# An antibody Fv against an RloB domain-containing protein

A tyrosine projects from a loop near the C-terminus of the target, an RloB domain-containing protein from the Bacteroidota/Chlorobiota group. The site it borders also includes two helices and several lysines and glutamates.

Target sequence: MKPIFFVFCEGKTEEAYSNFLKQKYGIPIKIKTKIIGQEISGKIIANHKREIQKGNYSKDDKVFLMYDIDSAEILSRLQNIPEAIILASNPCVELWFLLHYRDQNAHITSSQCTRELKGVNPQYEKGALNRTLEAALNSGQTDAAERAKNKAEYSNPSSTVYKLIDELEKVKK

Starting Fv: VH: QVQLVQSGAEVRKPGASVKVSCKASGDTFRTKGYSWVRQAPGQGLEWMGGIVPVTGIANYAQAFQGRVTITANESTSTAYMELSSLRSEDTAIYYCARGENNPLLLIYWGAGTLVTVSS VL: DIQMTQSPSTLSASIGDRVTITCRASEGISIFLAWYQQKPGKAPKLLIYKADTLQSGAPSRFSGSGSGTDFTLTISSLQPDDFATYYCQQGLELPATFGGGTKLEIK

Modelled complex:
């Protein structure tokens, strides 16, 4: 009945966020982590879908690629994967979290993003979502999506992670 | 509506180069995939290469590696294909085509540009 | 590179016939197979993508099937407008590759 959302990502932070959304929306999200941006490919994705679906394929199932894009080579690799929805954060996923607290328009590095996020959430650690961050991710989701949509796609700073939320909202009814 | 307008027919001598343009309109240019496909008289379709403007990274079919250069200019919403060291076998219609995120699905097509290579 | 083998290279058929064209990939491409129609003097036109999804505006008598390495384009009842050349193309990975084409001719 509900589609399966396949989320591919590199690290524990993206995995933790994907699990947060899974709990929030009650949608089957299948997360495959530890695939670095330099290695992700259409064949890796097809193999994983085949393993998980075991013949239970649905055309409504979706593939999402949640990656930091700090180089044109990584973005190009993601773009060349067929039928995938790119959830790219430039410079990093911490920018997406920061957008739940406030806007960011000036160029920012990964280390600066983490520092700014710790400024508004001092307990933040990579790989985990603490309770106050989860609260902010809930209460600030609409604002974060609006801020992200107003950015030039794939520029520094930007995040297209809101596209996952857009798809989740379409199917939650 | 999406349109791809290609430059006009070209005549060249063997050993020369040719550069064909493809101006896109009706949708975002920067993040779409643009492909070049050629078709020699009476022959099938041959994918030459493609580019996504935002990355500026082009990919080429092996047969054209070293002779073809594909570029994009965001300010003019125009993709280019340049083929060097032309031979009579390069006489063909050259199409540009547009996908979505990448040049792997060719949704919109230009009308084609005839390139004739003769002595 | 992934090679696409299309058969037959030429097919003669009559209006009203059910027509089947096949395409084989040299390695698995999942569902990422497109079909294009081309008429003389015109650019190719996307007909089917993702193996079985009909492009907007394409006639419902066209259908596609297959996954992995073996794919089929079917025209359920051939119309005069369908006499053209058909190409399959894999869209799993770069470089994109086309089949050799099937010229569908009136019998």
């Amino acid at each position: 009945m509900k589609p399966i959302f396949f989320v591919f990502c590199e690290g524990k932070t993206e995995e933790a966020y994907s699990n947060f959304l899974k709990q929030k929306y009650g949608i089957p999200i299948k997360i495959k982590t530890k695939i670095i941006g330099q290695e992700i490919s259409g064949k890796i994705i097809a193999n994983h879908k085949r393993e998980i679906q075991k013949g239970n394929y649905s055309k409504d199932d979706k593939v999402f690629l949640m990656y930091d894009i700090d180089s044109a080579e990584i973005l190009s690799r993601l773009q060349n994967i067929p039928e995938a929805i790119i959830l790219a954060s430039n410079p990093c996923v911490e920018l997406w979290f920061l957008l739940h607290y406030r806007d960011q328009n000036a160029h920012i590095t990964s280390s600066q993003c983490t520092r700014e996020l710790k400024g508004v959430n001092p307990q933040y650690e990579k790989g985990a979502l603490n309770r106050t961050l989860e609260a902010a991710l809930n209460s600030g989701q609409t604002d974060a999506a609006e801020r992200a949509k107003n950015k030039a796609e794939y520029s520094n700073p930007s995040s297209t992670v809101y596209k996952l939320i857009d798809e989740l909202e379409k199917v939650k009814k | 509506q999406v349109q791809l307008v290609q430059s006009g027919a070209e005549v060249r001598k063997p050993g020369a180069s040719v550069k064909v343009s493809c101006k896109a309109s009706g949708d975002t240019f920067r993040t779409k995939g643009y492909s070049w496909v050629r078709q020699a008289p009476g022959q099938g379709l041959e994918w030459m290469g493609g580019i996504v403007p935002v990355t500026g990274i082009a990919n080429y079919a092996q047969a054209f590696q070293g002779r073809v250069t594909i570029t994009a200019n965001e300010s003019t919403s125009t993709a280019y294909m340049e083929l060097s060291s032309l031979r009579s076998e390069d006489t063909a219609i050259y199409y540009c085509a547009r996908g979505e995120n990448n040049p792997l699905l060719l949704i919109y097509w230009g009308a084609g540009t005839l390139v004739t290579v003769s002595s | 590179d992934i090679q696409m083998t299309q058969s037959p290279s030429t097919l003669s058929a009559s209006i009203g016939d059910r027509v089947t064209i096949t395409c084989r990939a040299s390695e698995g491409i999942s569902i990422f197979l497109a079909w294009y129609q081309q008429k003389p003097g015109k650019a190719p036109k996307l007909l089917i993508y993702k193996a079985d999804t009909l492009q907007s505006g394409a006639p419902s008598r066209f259908s596609g099937s297959g996954s992995g390495t073996d794919f089929t384009l079917t025209i359920s009842s051939l119309q005069p407008d369908d006499f053209a050349t058909y190409y399959c193309q894999q869209g799993l990975e770069l470089p994109a590759t086309f089949g050799g084409g099937t010229k569908l001719e009136i019998k």

Binder residues are marked HC (heavy chain) or LC (light chain), and unmarked residues are the target's. Numbering is sequential along each chain and follows no antibody scheme. All structures and effects on binding are a prediction model's estimates, not measurements. Each step was made from, and compared with, the best design so far.

## 1. HC position 52

With V to Q at HC position 52, in CDR-H2, predicted affinity increased. Valine had only grazed Q79, whereas glutamine packed against it and hydrogen-bonded to N80. A longer side chain ending in an amide apparently suited these two target amides. HC T31 also gained a backbone hydrogen bond to Q79, and HC V54 settled against L75 and Y154. The mutation was kept.

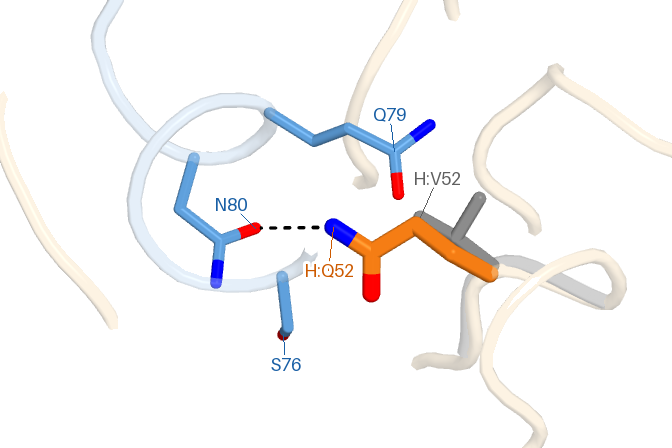
V to Q at HC position 52 beside S76, Q79 and N80, with the old side chain gray, the new one orange and target residues blue. The close-ups each come from a single predicted structure, whose polar contacts are dashed; some don't hold up in repeat predictions, and the text doesn't count them.

## 2. HC positions 55, 57 and 101

Our calculations indicated that T to F at HC position 55, I to F at 57 and N to S at 101 together strongly disfavored complex formation. HC T55 and I57 had lain along the helix bearing A72 and S76, and HC N101 against Q79. The variant could not be placed reliably, so crowding by the rings remained conjecture. It was discarded.

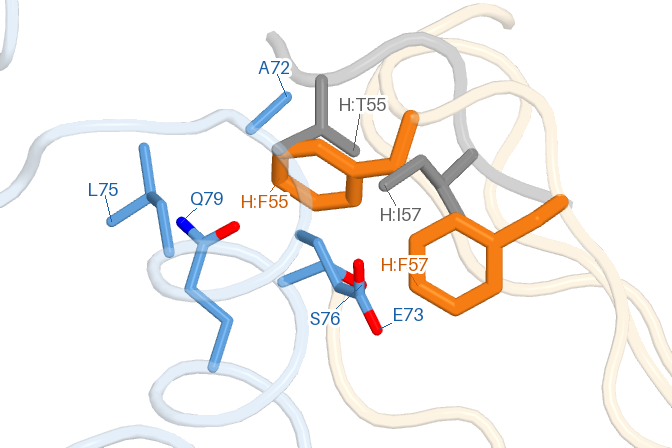
The phenylalanine mutations at HC positions 55 and 57, with A72, E73, L75, S76 and Q79.

## 3. HC positions 54 and 59, LC position 93

Where V to F at HC position 54, N to A at HC 59 and E to Y at LC 93 were combined, modelled affinity fell sharply. HC V54 had rested on L75 and Y154, HC N59 had brushed N80, and LC E93 had formed a salt bridge with K43. No trustworthy pose emerged to identify the cause, and the set was dropped.

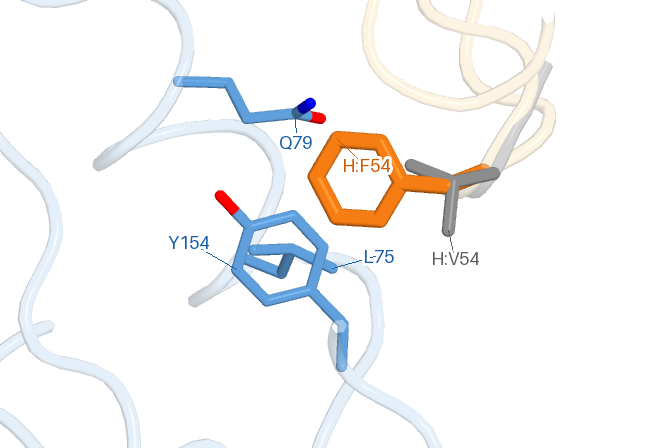
V to F at HC position 54, laid onto the earlier design's pose, with L75, Q79 and Y154.

## 4. HC positions 101, 102 and 103

Three CDR-H3 mutations, N to K at HC position 101, N to T at 102 and P to V at 103, were predicted to make the Fv bind better. Lysine retained the packing on Q79 and reached farther, to I86 and the backbone of A84. Threonine hydrogen-bonded to N80, where asparagine had bonded to the Q79 backbone. Valine made a backbone hydrogen bond to N80, plausibly using the NH that proline lacks. All three were kept, their separate contributions unknown.

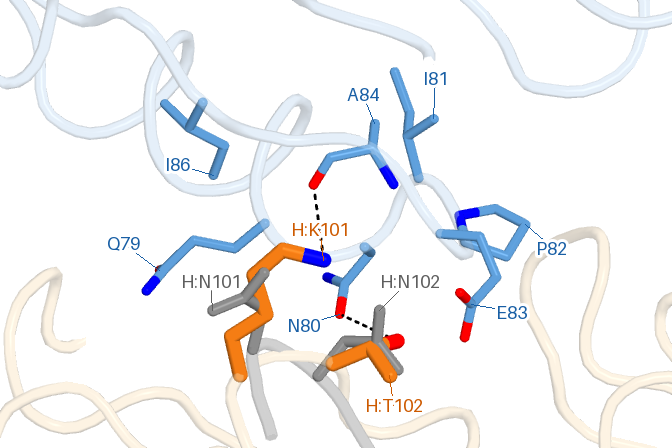
N to K at HC position 101 and N to T at 102, with Q79 through A84 and I86.

## 5. HC positions 54 and 103, LC position 30

The variant with V to R at HC position 54, V to K at HC 103 and S to N at LC 30 showed reduced computed binding. Arginine formed a salt bridge with E153 but gave up L75, lysine preserved the backbone bond to N80, and asparagine reached Y57. Meanwhile HC R30 lost its hydrogen bonds to the E153 backbone and S155, and HC T31 left Y154. These losses may have outweighed the gains. The set was rejected.

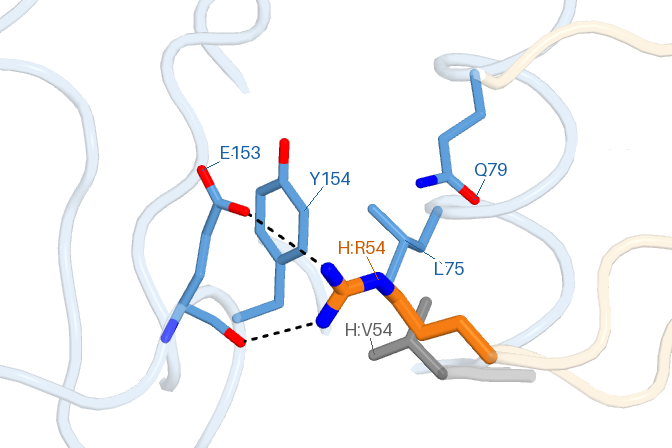
V to R at HC position 54, with L75, Q79, E153 and Y154.

## 6. HC positions 31 and 103, LC position 93

With T to S at HC position 31, V to P at HC 103 and E to V at LC 93, expected affinity decreased steeply. Serine, lacking threonine's methyl group, no longer packed on Y154. Proline forfeited the backbone bond to N80, and valine touched K43 without pairing with its charge. The hydrogen bonds of HC R30 and T102 also disappeared. The damage was too widespread to apportion, and nothing was kept.

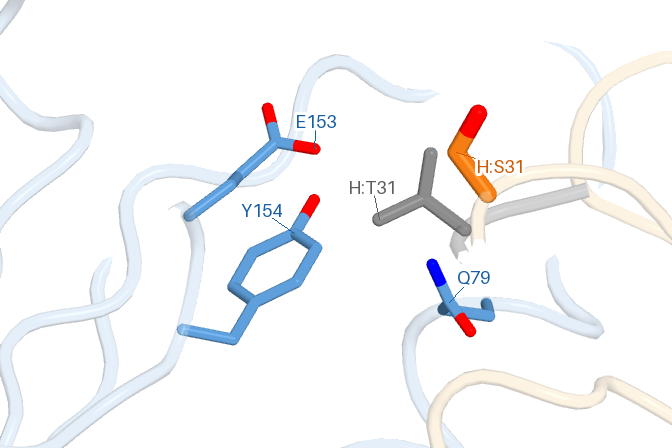
T to S at HC position 31, with Q79, E153 and Y154.

## 7. LC position 30

Calculations indicated that S to E at LC position 30, in CDR-L1, was roughly neutral toward complex formation. Serine had scarcely reached A46, while glutamate packed on it and formed a salt bridge with K49. However, LC E93 traded its K43 salt bridge for bonds to the backbone of G42 and K43, perhaps offsetting the gain. The mutation was set aside.

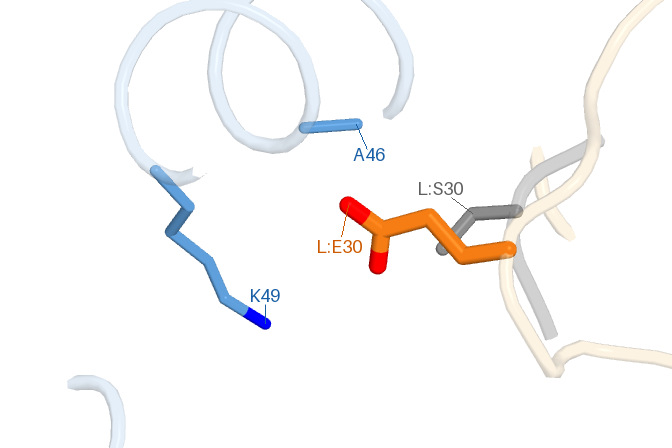
S to E at LC position 30, with A46 and K49.

## 8. HC position 52

Where Q to K at HC position 52 was made, predicted affinity dropped markedly. Lysine kept the contacts with Q79 and N80 and added a hydrogen bond to S76. Yet HC R30 and T31 lost their hold on the loop from E153 to S155, suggesting that the longer, charged side chain disturbed the seating of the heavy chain. Glutamine stayed.

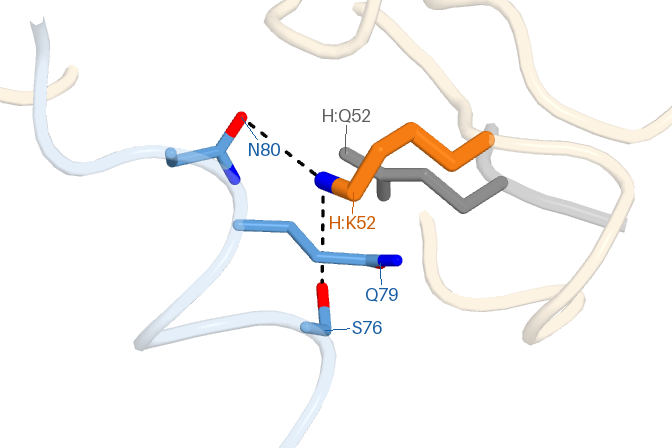
Q to K at HC position 52, with S76, Q79 and N80.

## 9. HC position 104, LC position 27

L to F at HC position 104 with E to D at LC 27 left predicted binding much the same. Phenylalanine packed on N80, which leucine had only skimmed, and the shorter acid still paired with K43. HC T102 lost its bond to N80, and HC K101 switched from the backbone of A84 to that of Q79. The exchanges seemed to balance, and neither mutation was adopted.

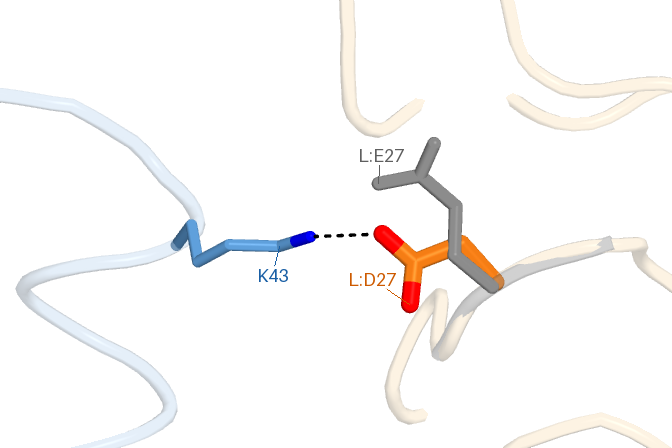
E to D at LC position 27, with K43.

## 10. HC positions 31 and 102

The variant with T to P at HC position 31 and T to V at 102 showed greatly reduced binding in the model. Proline lost Y154 and made no lasting contact, and neighboring HC R30 lost its hydrogen bonds. Valine, shaped like threonine but without the hydroxyl, still packed on N80 but no longer bonded to it. Either mutation could have been costly, and both were discarded.

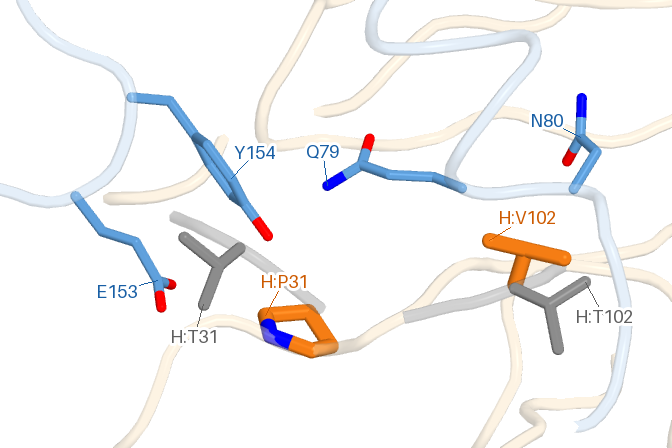
T to P at HC position 31 and T to V at 102, with Q79, N80, E153 and Y154.

## 11. HC position 57

With I to A at HC position 57, predicted affinity decreased. Isoleucine had covered A72, E73 and S76, a helical surface that alanine seemed too short to reach. The distant salt bridge between LC D52 and K59 also lapsed. Isoleucine was retained.

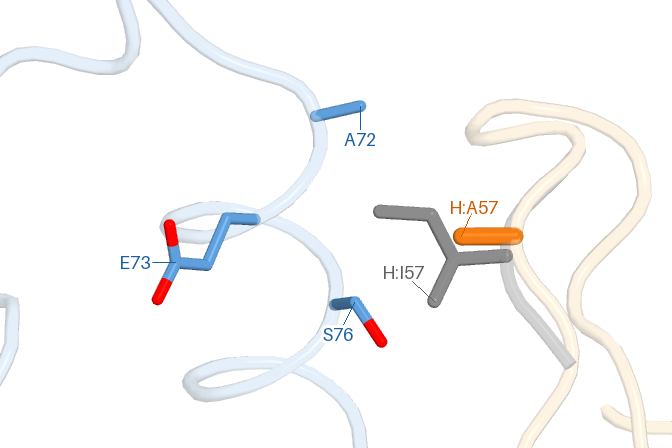
I to A at HC position 57, with A72, E73 and S76.

## 12. HC position 30

Our calculations indicated that R to M at HC position 30, in CDR-H1, disfavored complex formation. Methionine could not replace the guanidinium group's hydrogen bonds to the E153 backbone and S155. HC T31 and V54 also came away from Y154, so arginine probably anchored this whole edge of the interface. It was retained.

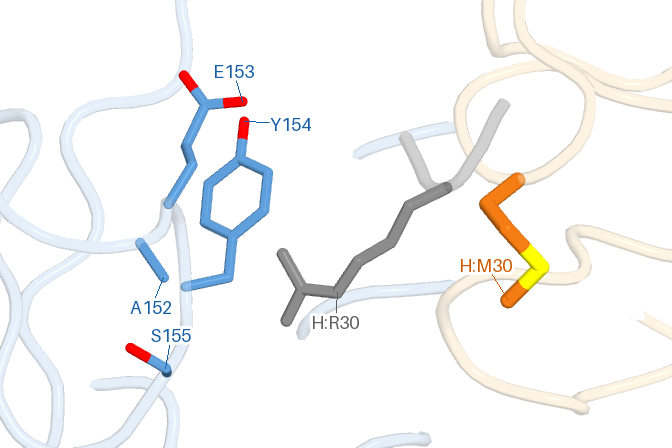
R to M at HC position 30, with A152, E153, Y154 and S155.

## 13. LC position 32

Where F to L at LC position 32 was made, computed affinity slipped. The ring had spanned P82 and E83, but leucine reached only P82. The broad aromatic face apparently fitted this loop better, and phenylalanine stayed.

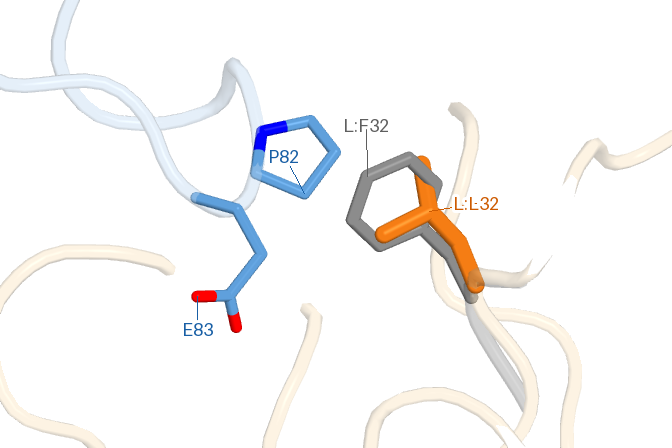
F to L at LC position 32, with P82 and E83.

## 14. HC positions 55, 57 and 102

T to I at HC position 55, I to K at 57 and T to G at 102 were predicted to make the Fv bind far worse. Isoleucine at HC 55 added A72 to its contacts, but lysine abandoned the helix and glycine lost the bond and packing with N80. The loss at HC 57 echoed step 11, although its share here could not be isolated. The set was rejected.

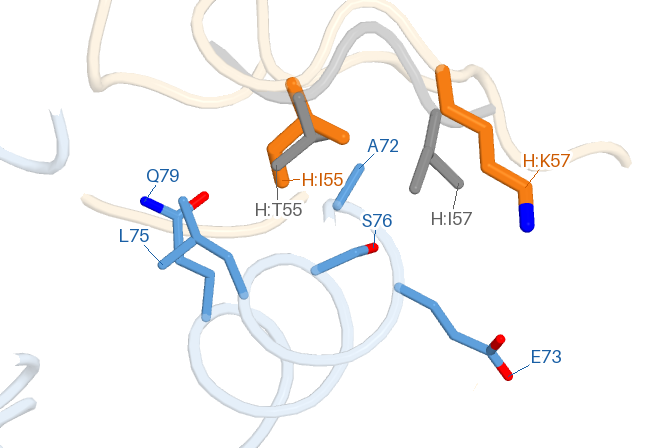
T to I at HC position 55 and I to K at 57, with A72, E73, L75, S76 and Q79.

## 15. LC positions 30 and 31

The variant with S to E at LC position 30 and I to W at 31 showed improved predicted binding. Isoleucine had made no persistent contact, whereas tryptophan lay across Y57, S58 and K59. Glutamate engaged A46 and K49 as in step 7, and now also packed on and hydrogen-bonded to Y57. LC E93 again lost its salt bridge. Since glutamate alone had been neutral, the gain probably depended on tryptophan, perhaps in cooperation with it. Both were kept.

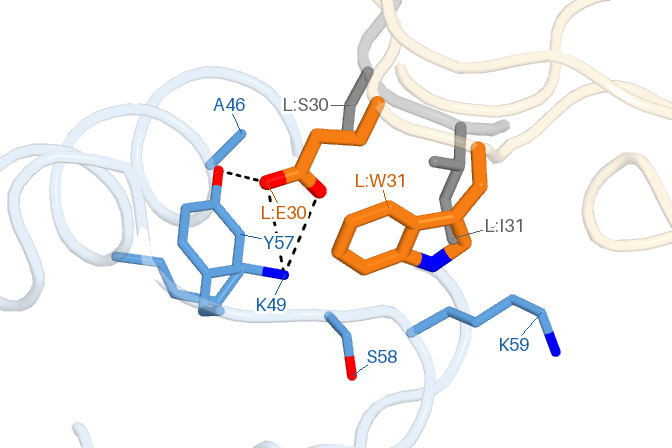
S to E at LC position 30 and I to W at 31, with A46, K49, Y57, S58 and K59.

## 16. LC position 92

With L to F at LC position 92, in CDR-L3, expected affinity stayed about level. The ring extended leucine's contact with G42 to K43 and A46, while LC E93 lost its bond to the G42 backbone. The extra packing brought no evident net benefit, and leucine stayed.

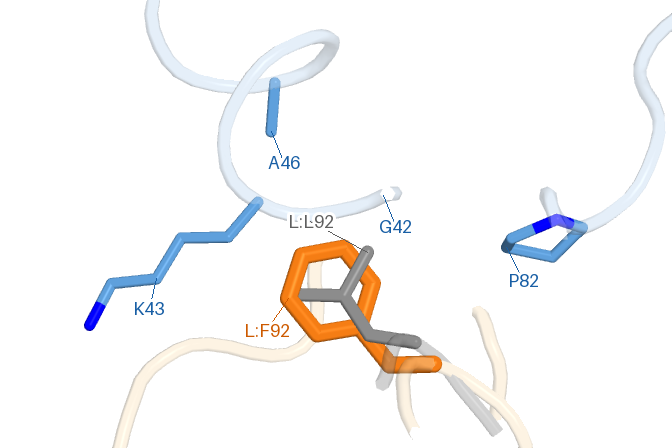
L to F at LC position 92, with G42, K43, A46 and P82.

## What the predictions favored

The best design came from step 15 and carried HC Q52, K101, T102 and V103 with LC E30 and W31. Its interface was modelled confidently, and its predicted binding was far better than at the start.

Final Fv: VH: QVQLVQSGAEVRKPGASVKVSCKASGDTFRTKGYSWVRQAPGQGLEWMGGIQPVTGIANYAQAFQGRVTITANESTSTAYMELSSLRSEDTAIYYCARGEKTVLLLIYWGAGTLVTVSS VL: DIQMTQSPSTLSASIGDRVTITCRASEGIEWFLAWYQQKPGKAPKLLIYKADTLQSGAPSRFSGSGSGTDFTLTISSLQPDDFATYYCQQGLELPATFGGGTKLEIK

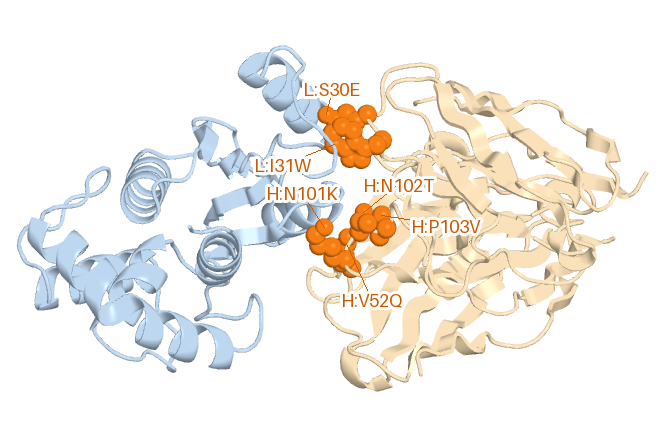
The final complex, with the target pale blue, the binder pale orange and side chains that differ from the start as orange spheres.

At the center, the predictions favored hydrogen-bonding partners for Q79 and N80: an amide at HC 52 and, as a group, a long side chain at HC 101, a hydroxyl at HC 102 and a backbone NH at HC 103. They favored arginine at HC 30 for the loop around Y154, supported by compact, branched HC T31 and V54. Nonpolar bulk suited HC 57, against A72, E73 and S76.

On the light chain, they favored aromatic faces, with LC W31 on Y57 through K59 and LC F32 on P82 and E83. Acids at LC 27, 30 and 52 complemented K43, K49 and K59, and LC K50 paired with E83, although an added salt bridge did not guarantee a gain.

The changes to avoid were lysine at HC 52, smaller side chains at HC 57 or LC 32, and anything that detached HC R30. Aromatic rings at HC 54, 55 and 57 were suspect, but were tested only alongside other mutations.